# Shaping a nanobody against an EAD1 protein

The target is a protein from Pseudomonadota that contains the effector-associated domain EAD1. Its binding site combines two helical stretches with neighboring loops, mixing hydrophobic and acidic side chains.

Target sequence: MPPQDPWAALESALIEVYPFGPRDQEIWSRAGGDLSRLEFHSTGQAAWHSALRKLKQGGGGRSITFAALLKTALEDFSNHPILAAIQAP

Starting nanobody: QVQLVESGGGLVQAGGSLRLACIASGRTDGIINNAWFRQAPGKEREFVAAIIWATGSTYYGESVKGRFTISRDNAKNTVYLQMNRLKPEDTAVYFCAALKLYTGGSGPRRSILFWGQGTQVTVSS

Here is the predicted structure of the unmutated complex.
């Protein structure tokens, strides 16, 4: 079985609990991001894919990281089995 | 209220296979993922596997990756765990779980994790 990709796991979980994208529940901003750095997309799935690609490249705001986003999502959904199992790269 | 009932546990020799099933009933609207956990005597409950409803994406604990497969039959409200190449270290009570998302109300979005009663898996050397 191929190695598990934590970025893909995080993306799938975020689409699940924040279906309107990075603006949903102010998650991106609360995680230290800046919504003005993100491109508009008509679906939450596309918005999350684009936002996480930007984050992987070091963008999306001054303080946002994979770990900060994961931590913030876990504060909202502490019992989420996939979010709790993800190991930051 | 969500009820989860596991089945398929039992005694098996090392190297063998078992398939666990978990049937969900009750108010199952809003379930967004399913998971399996296990607990051996004297140890903390350990994450085994999870599957996301919307995407079919799966995630596995390191100790079972490559040996276990989680799957879902949406028509039957049933989640399966196929366990291959079983080891004595896999001996545990296996619990099925379902995460239900609540979007109503005036407060923040929330979720509740529902648990089954568990099924015993014993792997003999």
């Amino acid at each position: 079985m191929p190695p598990q990709d934590p970025w893909a796991a995080l993306e799938s979980a975020l689409i699940e609990v924040y279906p309107f994208g990075p603006r949903d529940q102010e998650i991106w901003s609360r995680a230290g991001g800046d919504l003005s750095r993100l491109e508009f997309h008509s679906t939450g799935q596309a918005a999350w894919h684009s936002a996480l690609r930007k984050l992987k490249q070091g963008g999306g705001g001054r303080s946002i990281t994979f770990a900060a986003l994961l931590k913030t999502a876990l504060e909202d959904f502490s019992n989420h089995p996939i979010l709790a199992a993800i190991q930051a790269p | 209220q969500v009820q989860l009932v596991e089945s398929g546990g039992g005694l098996v020799q090392a190297g063998g296979s078992l398939r666990l099933a978990c049937i969900a009933s009750g108010r199952t609207d809003g379930i967004i993922n399913n998971a399996w956990f296990r607990q051996a005597p004297g140890k903390e409950r350990e994450f085994v596997a999870a599957i996301i409803w919307a995407t079919g994406s799966t995630y596995y604990g390191e100790s079972v990756k490559g040996r276990f497969t989680i799957s879902r039959d949406n028509a039957k409200n049933t989640v399966y765990l196929q366990m291959n190449r079983l080891k004595p270290e896999d001996t545990a009570v296996y619990f099925c779980a379902a995460l239900k998302l609540y979007t109503g109300g005036s407060g923040p979005r929330r979720s509740i994790l529902f648990w089954g009663q568990g099924t015993q898996v014993t792997v003999s050397s």

Residues are numbered sequentially along each chain, without an antibody numbering scheme. Every structure is computed, and every change in binding reflects a model's rating of the interface rather than a measurement. Each round makes replacements in the incumbent, the best nanobody so far.

## 1. Tyr59 and Arg110

Tyr59 in CDR2 rests against the target's Gln4, Ala9, Ala85 and Ile86, while Arg110 in CDR3 grazes its Phe77. What follows from Tyr59 to Gly with Arg110 to Tyr?

Prediction: Binding is far weaker in the model, which finds no reliable pose. Glycine probably leaves the patch under the ring uncovered, though either replacement could contribute.

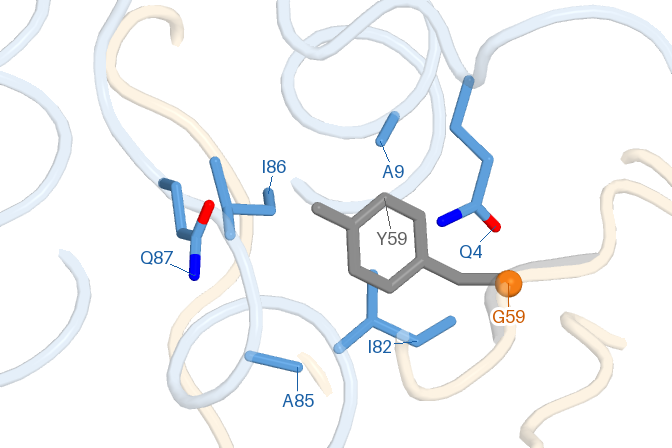
Tyr59 to Gly, overlaid on the incumbent's pose near target Gln4, Ala9 and Ala85, with the old side chain gray, the new orange and the target blue. In every panel, a dashed line is a polar contact in that particular model; the description keeps to bonds found in a majority of the models.

## 2. Trp53 and Leu113

Trp53 in CDR2 brushes target Glu16, and Leu113 in CDR3 lies against target Asn79. How do Trp53 to Asn and Leu113 to Phe fare?

Prediction: Predicted affinity falls sharply, and the placement is uncertain. These modest contacts do not explain so large a loss.

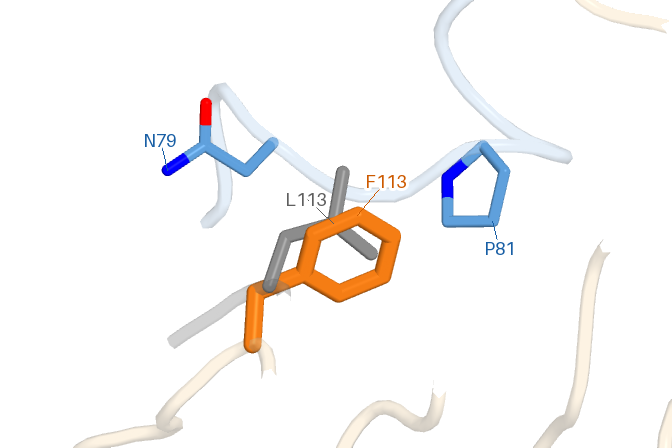
Leu113 to Phe beside target Asn79 and Pro81.

## 3. Tyr59 and Leu113

Tyr59 covers the target patch around Ala9, and Leu113 meets target Asn79. What about Tyr59 to Arg with Leu113 to Pro?

Prediction: The variant is much less likely to bind, by the model, and has no dependable pose. Charge may suit that largely nonpolar patch poorly, and proline may distort CDR3.

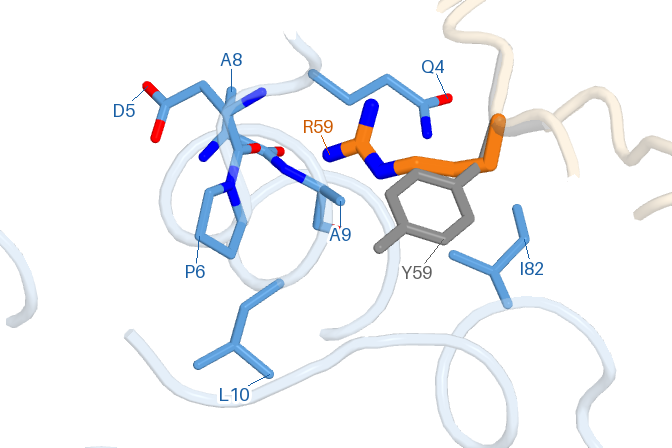
Tyr59 to Arg, overlaid on the incumbent's pose near target Gln4, Ala9 and Ile82.

## 4. Tyr59, Leu99 and Leu101

In CDR3, Leu99 touches target Asn79, His80 and Pro81, and Leu101 touches Val17 and Phe77. What happens when Leu99 to Gly and Leu101 to Pro accompany Tyr59 to Ile, over target Ala9?

Prediction: Predicted binding is far weaker, with no trustworthy pose. Shrinking three hydrophobic side chains at once probably removes too much packing.

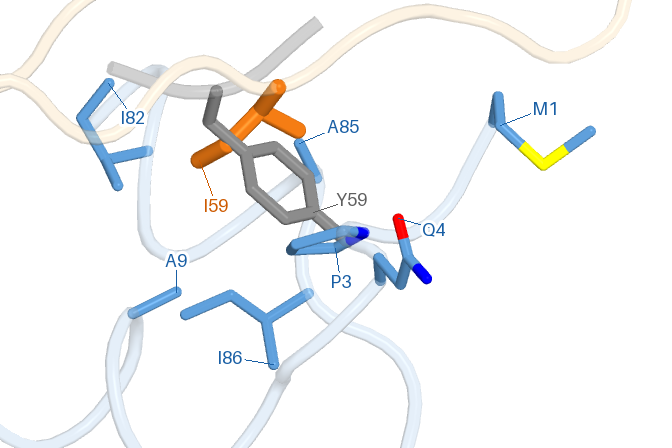
Tyr59 to Ile near target Gln4, Ala9 and Ile82.

## 5. Asn33 and Thr55

Asn33 in CDR1 hydrogen-bonds to target Glu16 and His80 and touches Pro81. Thr55 in CDR2 skims target Ser12. What do Asn33 to Gln and Thr55 to Leu bring?

Prediction: Predicted affinity falls. Gln33 keeps both bonds and adds target Ile82, while Leu55 meets Ser12 and Ile15. Binder Tyr59 gains a bond to Ser12, but binder Tyr60 loses its backbone bond to Gln4. The contacts give no clear cause.

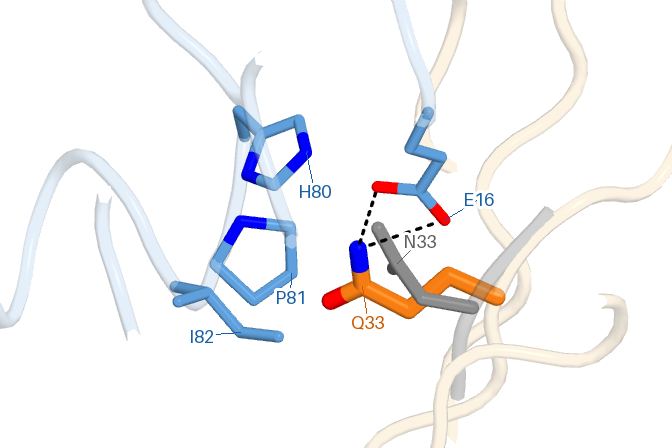
Asn33 to Gln among target Glu16, His80, Pro81 and Ile82.

## 6. Ile52, Leu99 and Pro108

Ile52 in CDR2 sits against target Ser12, Glu16 and Ile82, Leu99 against His80 and its neighbors, and Pro108 in CDR3 lightly against Gln25. What comes of Ile52 to Pro, Leu99 to Phe and Pro108 to Trp?

Prediction: The trio is predicted to weaken binding greatly, and the model cannot settle on a pose. Proline may bend CDR2, and the larger rings may crowd the interface.

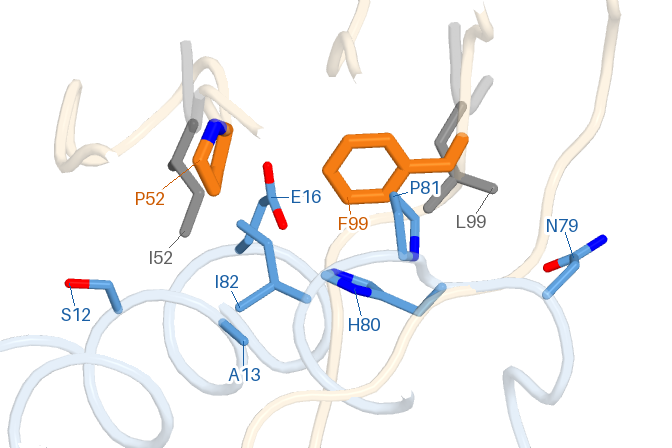
Ile52 to Pro and Leu99 to Phe, overlaid on the incumbent's pose near target Glu16, His80 and Ile82.

## 7. Tyr59 and Arg109

Arg109 in CDR3 forms a salt bridge with target Asp24, bonds to Val17's backbone and touches Gln25 and Phe77. How does Arg109 to Met fare alongside Tyr59 to Ile, over target Ala9?

Prediction: Predicted affinity falls steeply. Met109 still meets Gln25 and Phe77 but makes neither polar link, a likely cost. Ile59 shifts to target Pro3, Ala9 and Ile82, and binder Asn33 and Phe47 lose Pro81.

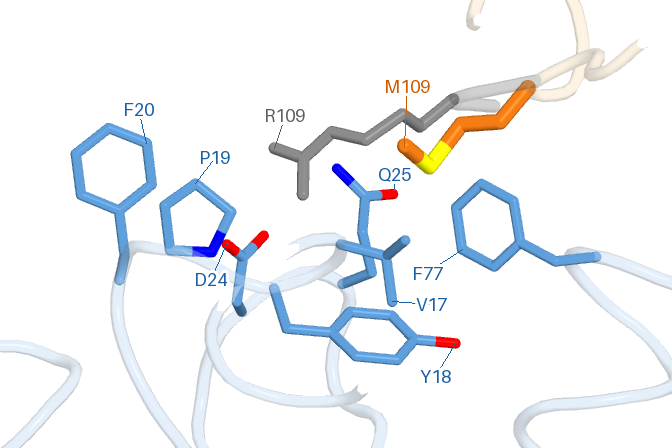
Arg109 to Met near target Val17, Asp24, Gln25 and Phe77.

## 8. Gly104 and Pro108

In CDR3, Gly104 has no lasting contact and Pro108 grazes target Gln25. What do Gly104 to Thr and Pro108 to Arg do?

Prediction: Predicted binding is stronger, and this variant becomes the incumbent. Neither position gains contacts, but binder Gly107 now bonds through its backbone to Gln25. The loop may have settled into a better shape.

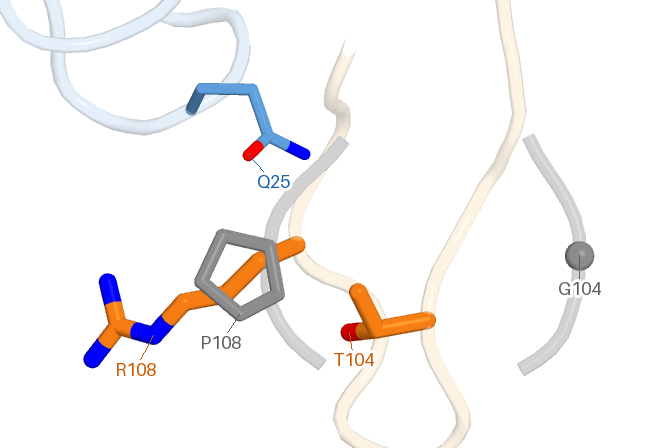
Pro108 to Arg and Gly104 to Thr, with target Gln25.

## 9. Ile32 and Thr58

Ile32 in CDR1 leans on target Glu16, and Thr58 in CDR2 brushes target Gln4. What follows from Ile32 to Thr with Thr58 to Ala?

Prediction: Predicted affinity rises, so both are carried forward. Thr32 keeps the packing and adds a hydrogen bond to Glu16, plausibly because a hydroxyl suits a carboxylate. Ala58 makes no steady contact, but binder Ile52 gains target Ala13, and binder Thr55 settles against Ser12 and Ile15.

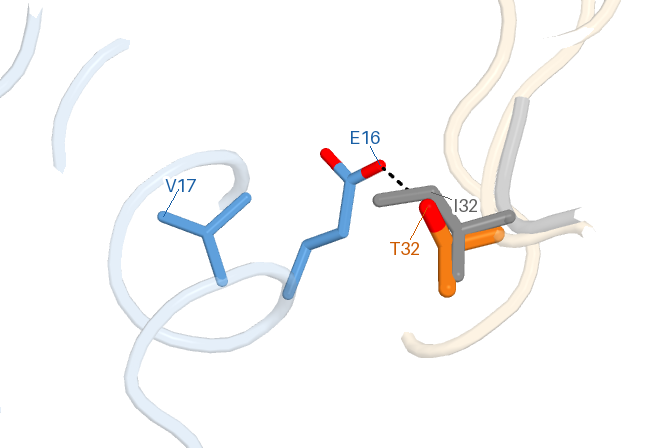
Ile32 to Thr beside target Glu16 and Val17.

## 10. Leu99 and Arg110

Leu99 spans target Asn79, His80 and Pro81, and Arg110 now forms a salt bridge with target Asp76. What about Leu99 to Val with Arg110 to Gln?

Prediction: The pair is predicted to weaken binding, and the incumbent stays. Val99 reaches only Pro81, which binder Asn33 no longer touches, and neutral Gln110 merely skims Phe77. Lost reach and lost charge may both matter.

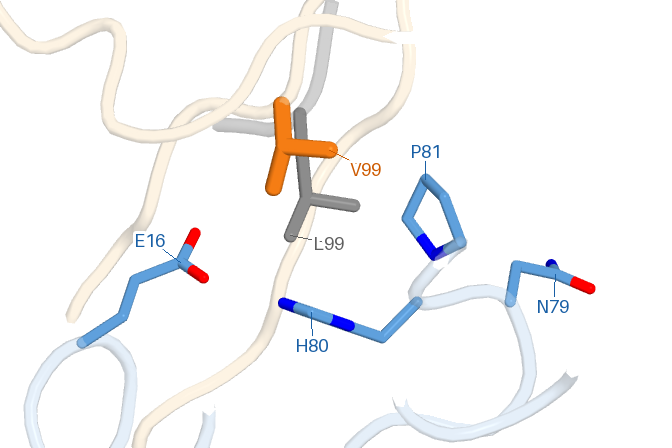
Leu99 to Val near target Asn79, His80 and Pro81.

## 11. Asn33, Arg108 and Leu113

Asn33 links target Glu16 and His80. Arg108 here bonds to target Gln25's backbone and pairs with Glu26, near the like-charged Arg30. Leu113 touches target Asn79 and Pro81. How do Asn33 to Arg, Arg108 to His and Leu113 to Ile fare?

Prediction: The model finds binding far less likely and offers no credible pose. Arginine may be too long for position 33, though the three effects cannot be separated.

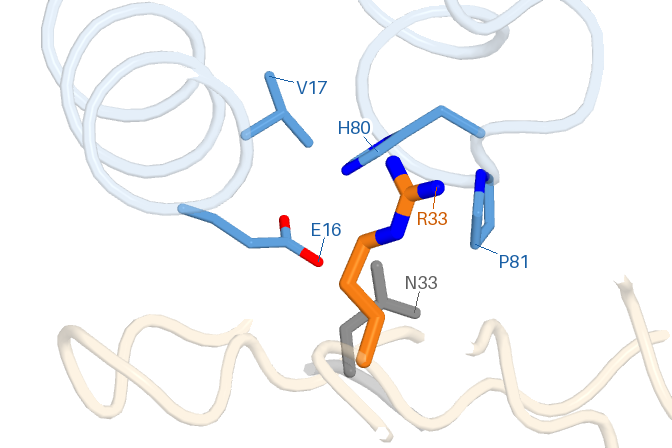
Asn33 to Arg, overlaid on the incumbent's pose near target Glu16, His80 and Pro81.

## 12. Asn34, Trp53 and Ala54

Asn34 in CDR1 and Trp53 and Ala54 in CDR2 have no steady hold on the target. What comes of Asn34 to Thr, Trp53 to Phe and Ala54 to Val?

Prediction: Predicted binding is stronger, giving a new incumbent. Of the three, only Val54 makes contact, against target Glu16. Framework Tyr60 and Lys65 gain packing on target Gln4 and Met1, respectively. Valine's bulk may help, as may subtle loop reshaping.

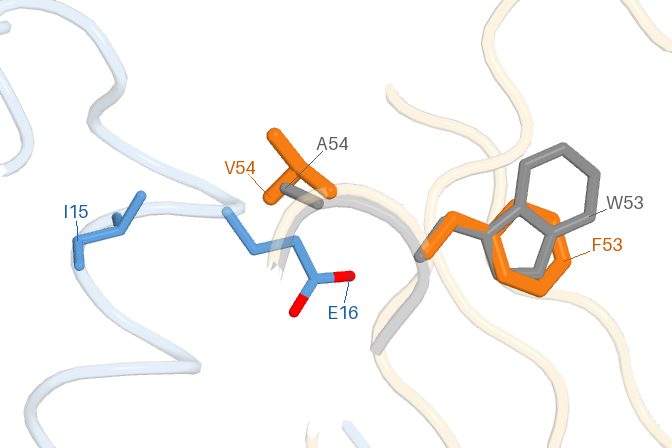
Ala54 to Val and Trp53 to Phe near target Ile15 and Glu16.

## 13. Ile52, Tyr59 and Arg108

Ile52 touches target Ser12, Ala13, Glu16 and Ile82, while Tyr59 covers Gln4, Ala9, Ile82 and Ala85. Arg108, still near target Arg30, now pairs with Asp76. What do Ile52 to Leu, Tyr59 to Lys and Arg108 to Asn bring?

Prediction: Predicted affinity falls a long way. Leu52 loses Glu16, Lys59 retains only Ile82, and Asn108 just brushes Gln25. Binder Ser57 also loses its bond to Ser12. Thinner packing and the missing salt bridge probably add up.

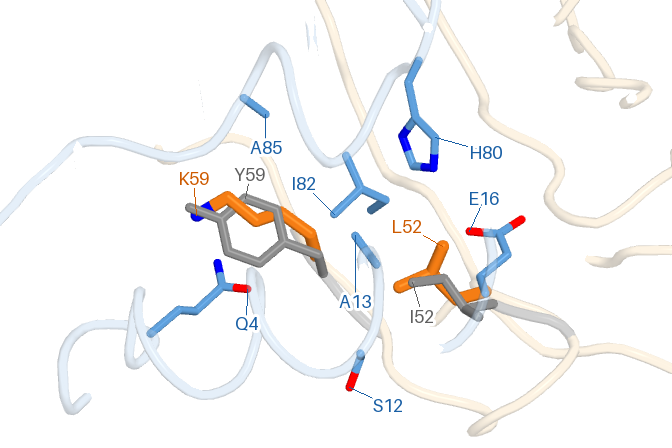
Ile52 to Leu and Tyr59 to Lys near target Ser12, Glu16 and Ile82.

## 14. Tyr59 and Leu99

Tyr59 spans the target from Gln4 to Ala85, and Leu99 meets its Asn79 and His80. What happens with Tyr59 to Arg and Leu99 to Val?

Prediction: Predicted binding is much weaker. Arg59 bonds to Gln4 and touches Ala9 and Ile86 but leaves Ile82 and Ala85. Val99 again reaches only Pro81. The loss exceeds that in round 10, which also had Val99, suggesting that the ring matters.

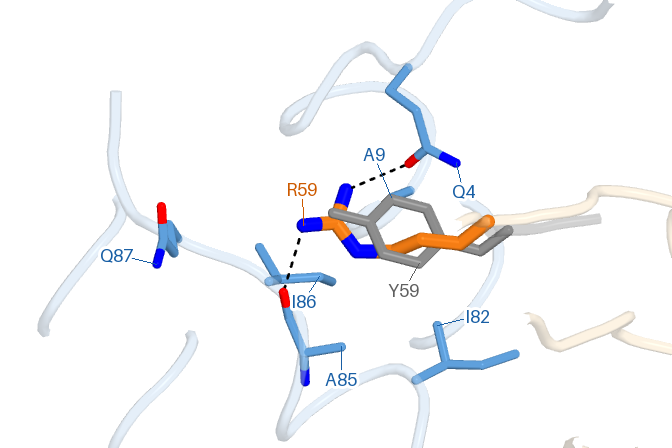
Tyr59 to Arg near target Gln4, Ala9 and Ile86.

## 15. Thr55, Ala58 and Leu113

Thr55 now hydrogen-bonds to target Ser12 and touches Ile15, Ala58 skims Gln4, and Leu113 meets Asn79. What about Thr55 to Pro, Ala58 to Pro and Leu113 to Arg?

Prediction: The variant is less likely to bind, by the model. Arg113 gains a bond to Asn79's backbone, but neither proline holds a contact, and binder Val54 leaves Glu16. The prolines may pull CDR2 away from the helix.

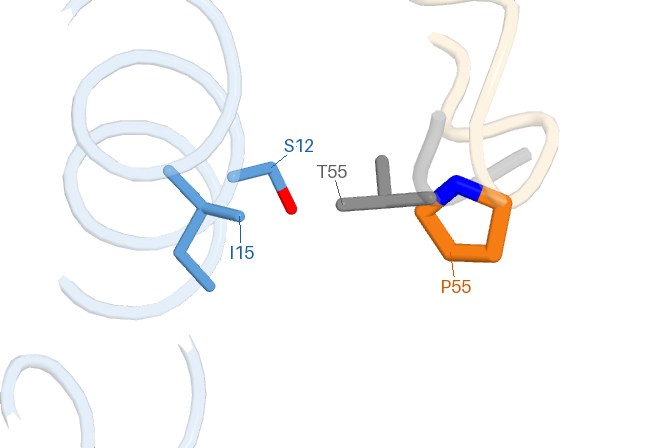
Thr55 to Pro beside target Ser12 and Ile15.

## 16. Asn33, Leu99 and Arg109

Asn33 bonds to target Glu16 and His80, Leu99 rests on Asn79 and His80, and Arg109 engages Val17, Asp24, Gln25 and Phe77. What follows from Asn33 to His, Leu99 to Ile and Arg109 to Gly?

Prediction: Predicted affinity falls sharply, with no reliable pose. Removing arginine's whole side chain is a likely contributor, consistent with round 7.

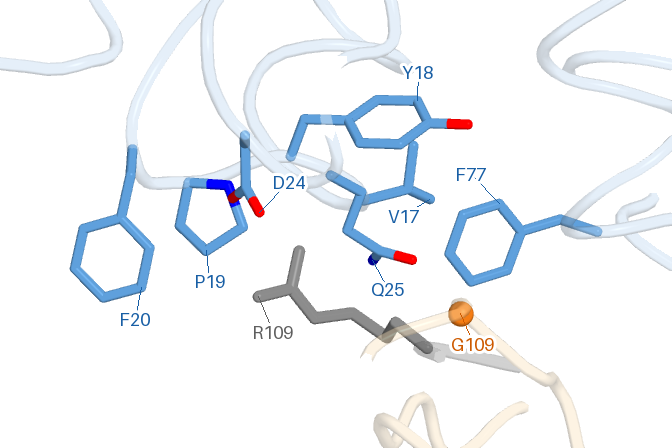
Arg109 to Gly near target Val17, Asp24, Gln25 and Phe77.

## What the target favors

The best design comes from round 12 and also carries the replacements of rounds 8 and 9. Its modelled interface is confident, and its predicted binding is far stronger than the starting nanobody's.

Final nanobody: QVQLVESGGGLVQAGGSLRLACIASGRTDGITNTAWFRQAPGKEREFVAAIIFVTGSAYYGESVKGRFTISRDNAKNTVYLQMNRLKPEDTAVYFCAALKLYTTGSGRRRSILFWGQGTQVTVSS

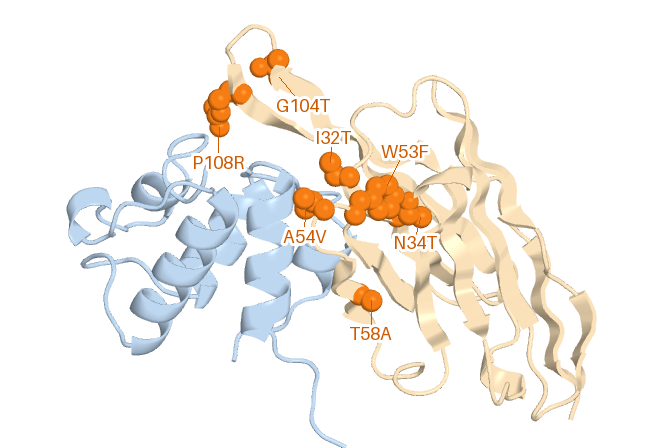
The final complex, with the target pale blue, the binder pale orange and side chains that differ from the start as orange spheres.

The predictions favor compact hydrogen-bonding side chains at binder positions 32 and 33, facing target Glu16, with Asn33 also reaching His80. Thr55 and Ser57 offer hydroxyls to target Ser12. Hydrophobic cover comes from Ile52 and the Tyr59 ring around target Ile82, framework Phe37 and Phe47 on Pro81, Leu99 on Asn79 and His80, and Leu101 on Val17 and Phe77. In CDR3, positive charge suits the target's acids: Arg109 pairs with Asp24, and Arg108 and Arg110 with Asp76.

The predictions discourage replacing Tyr59, Leu99 or Asn33, removing those arginines, and putting proline into the contacting loops. Every round changes several residues together, so these preferences remain inferences. The gains all come from rounds that alter lightly engaged positions and preserve the main contacts.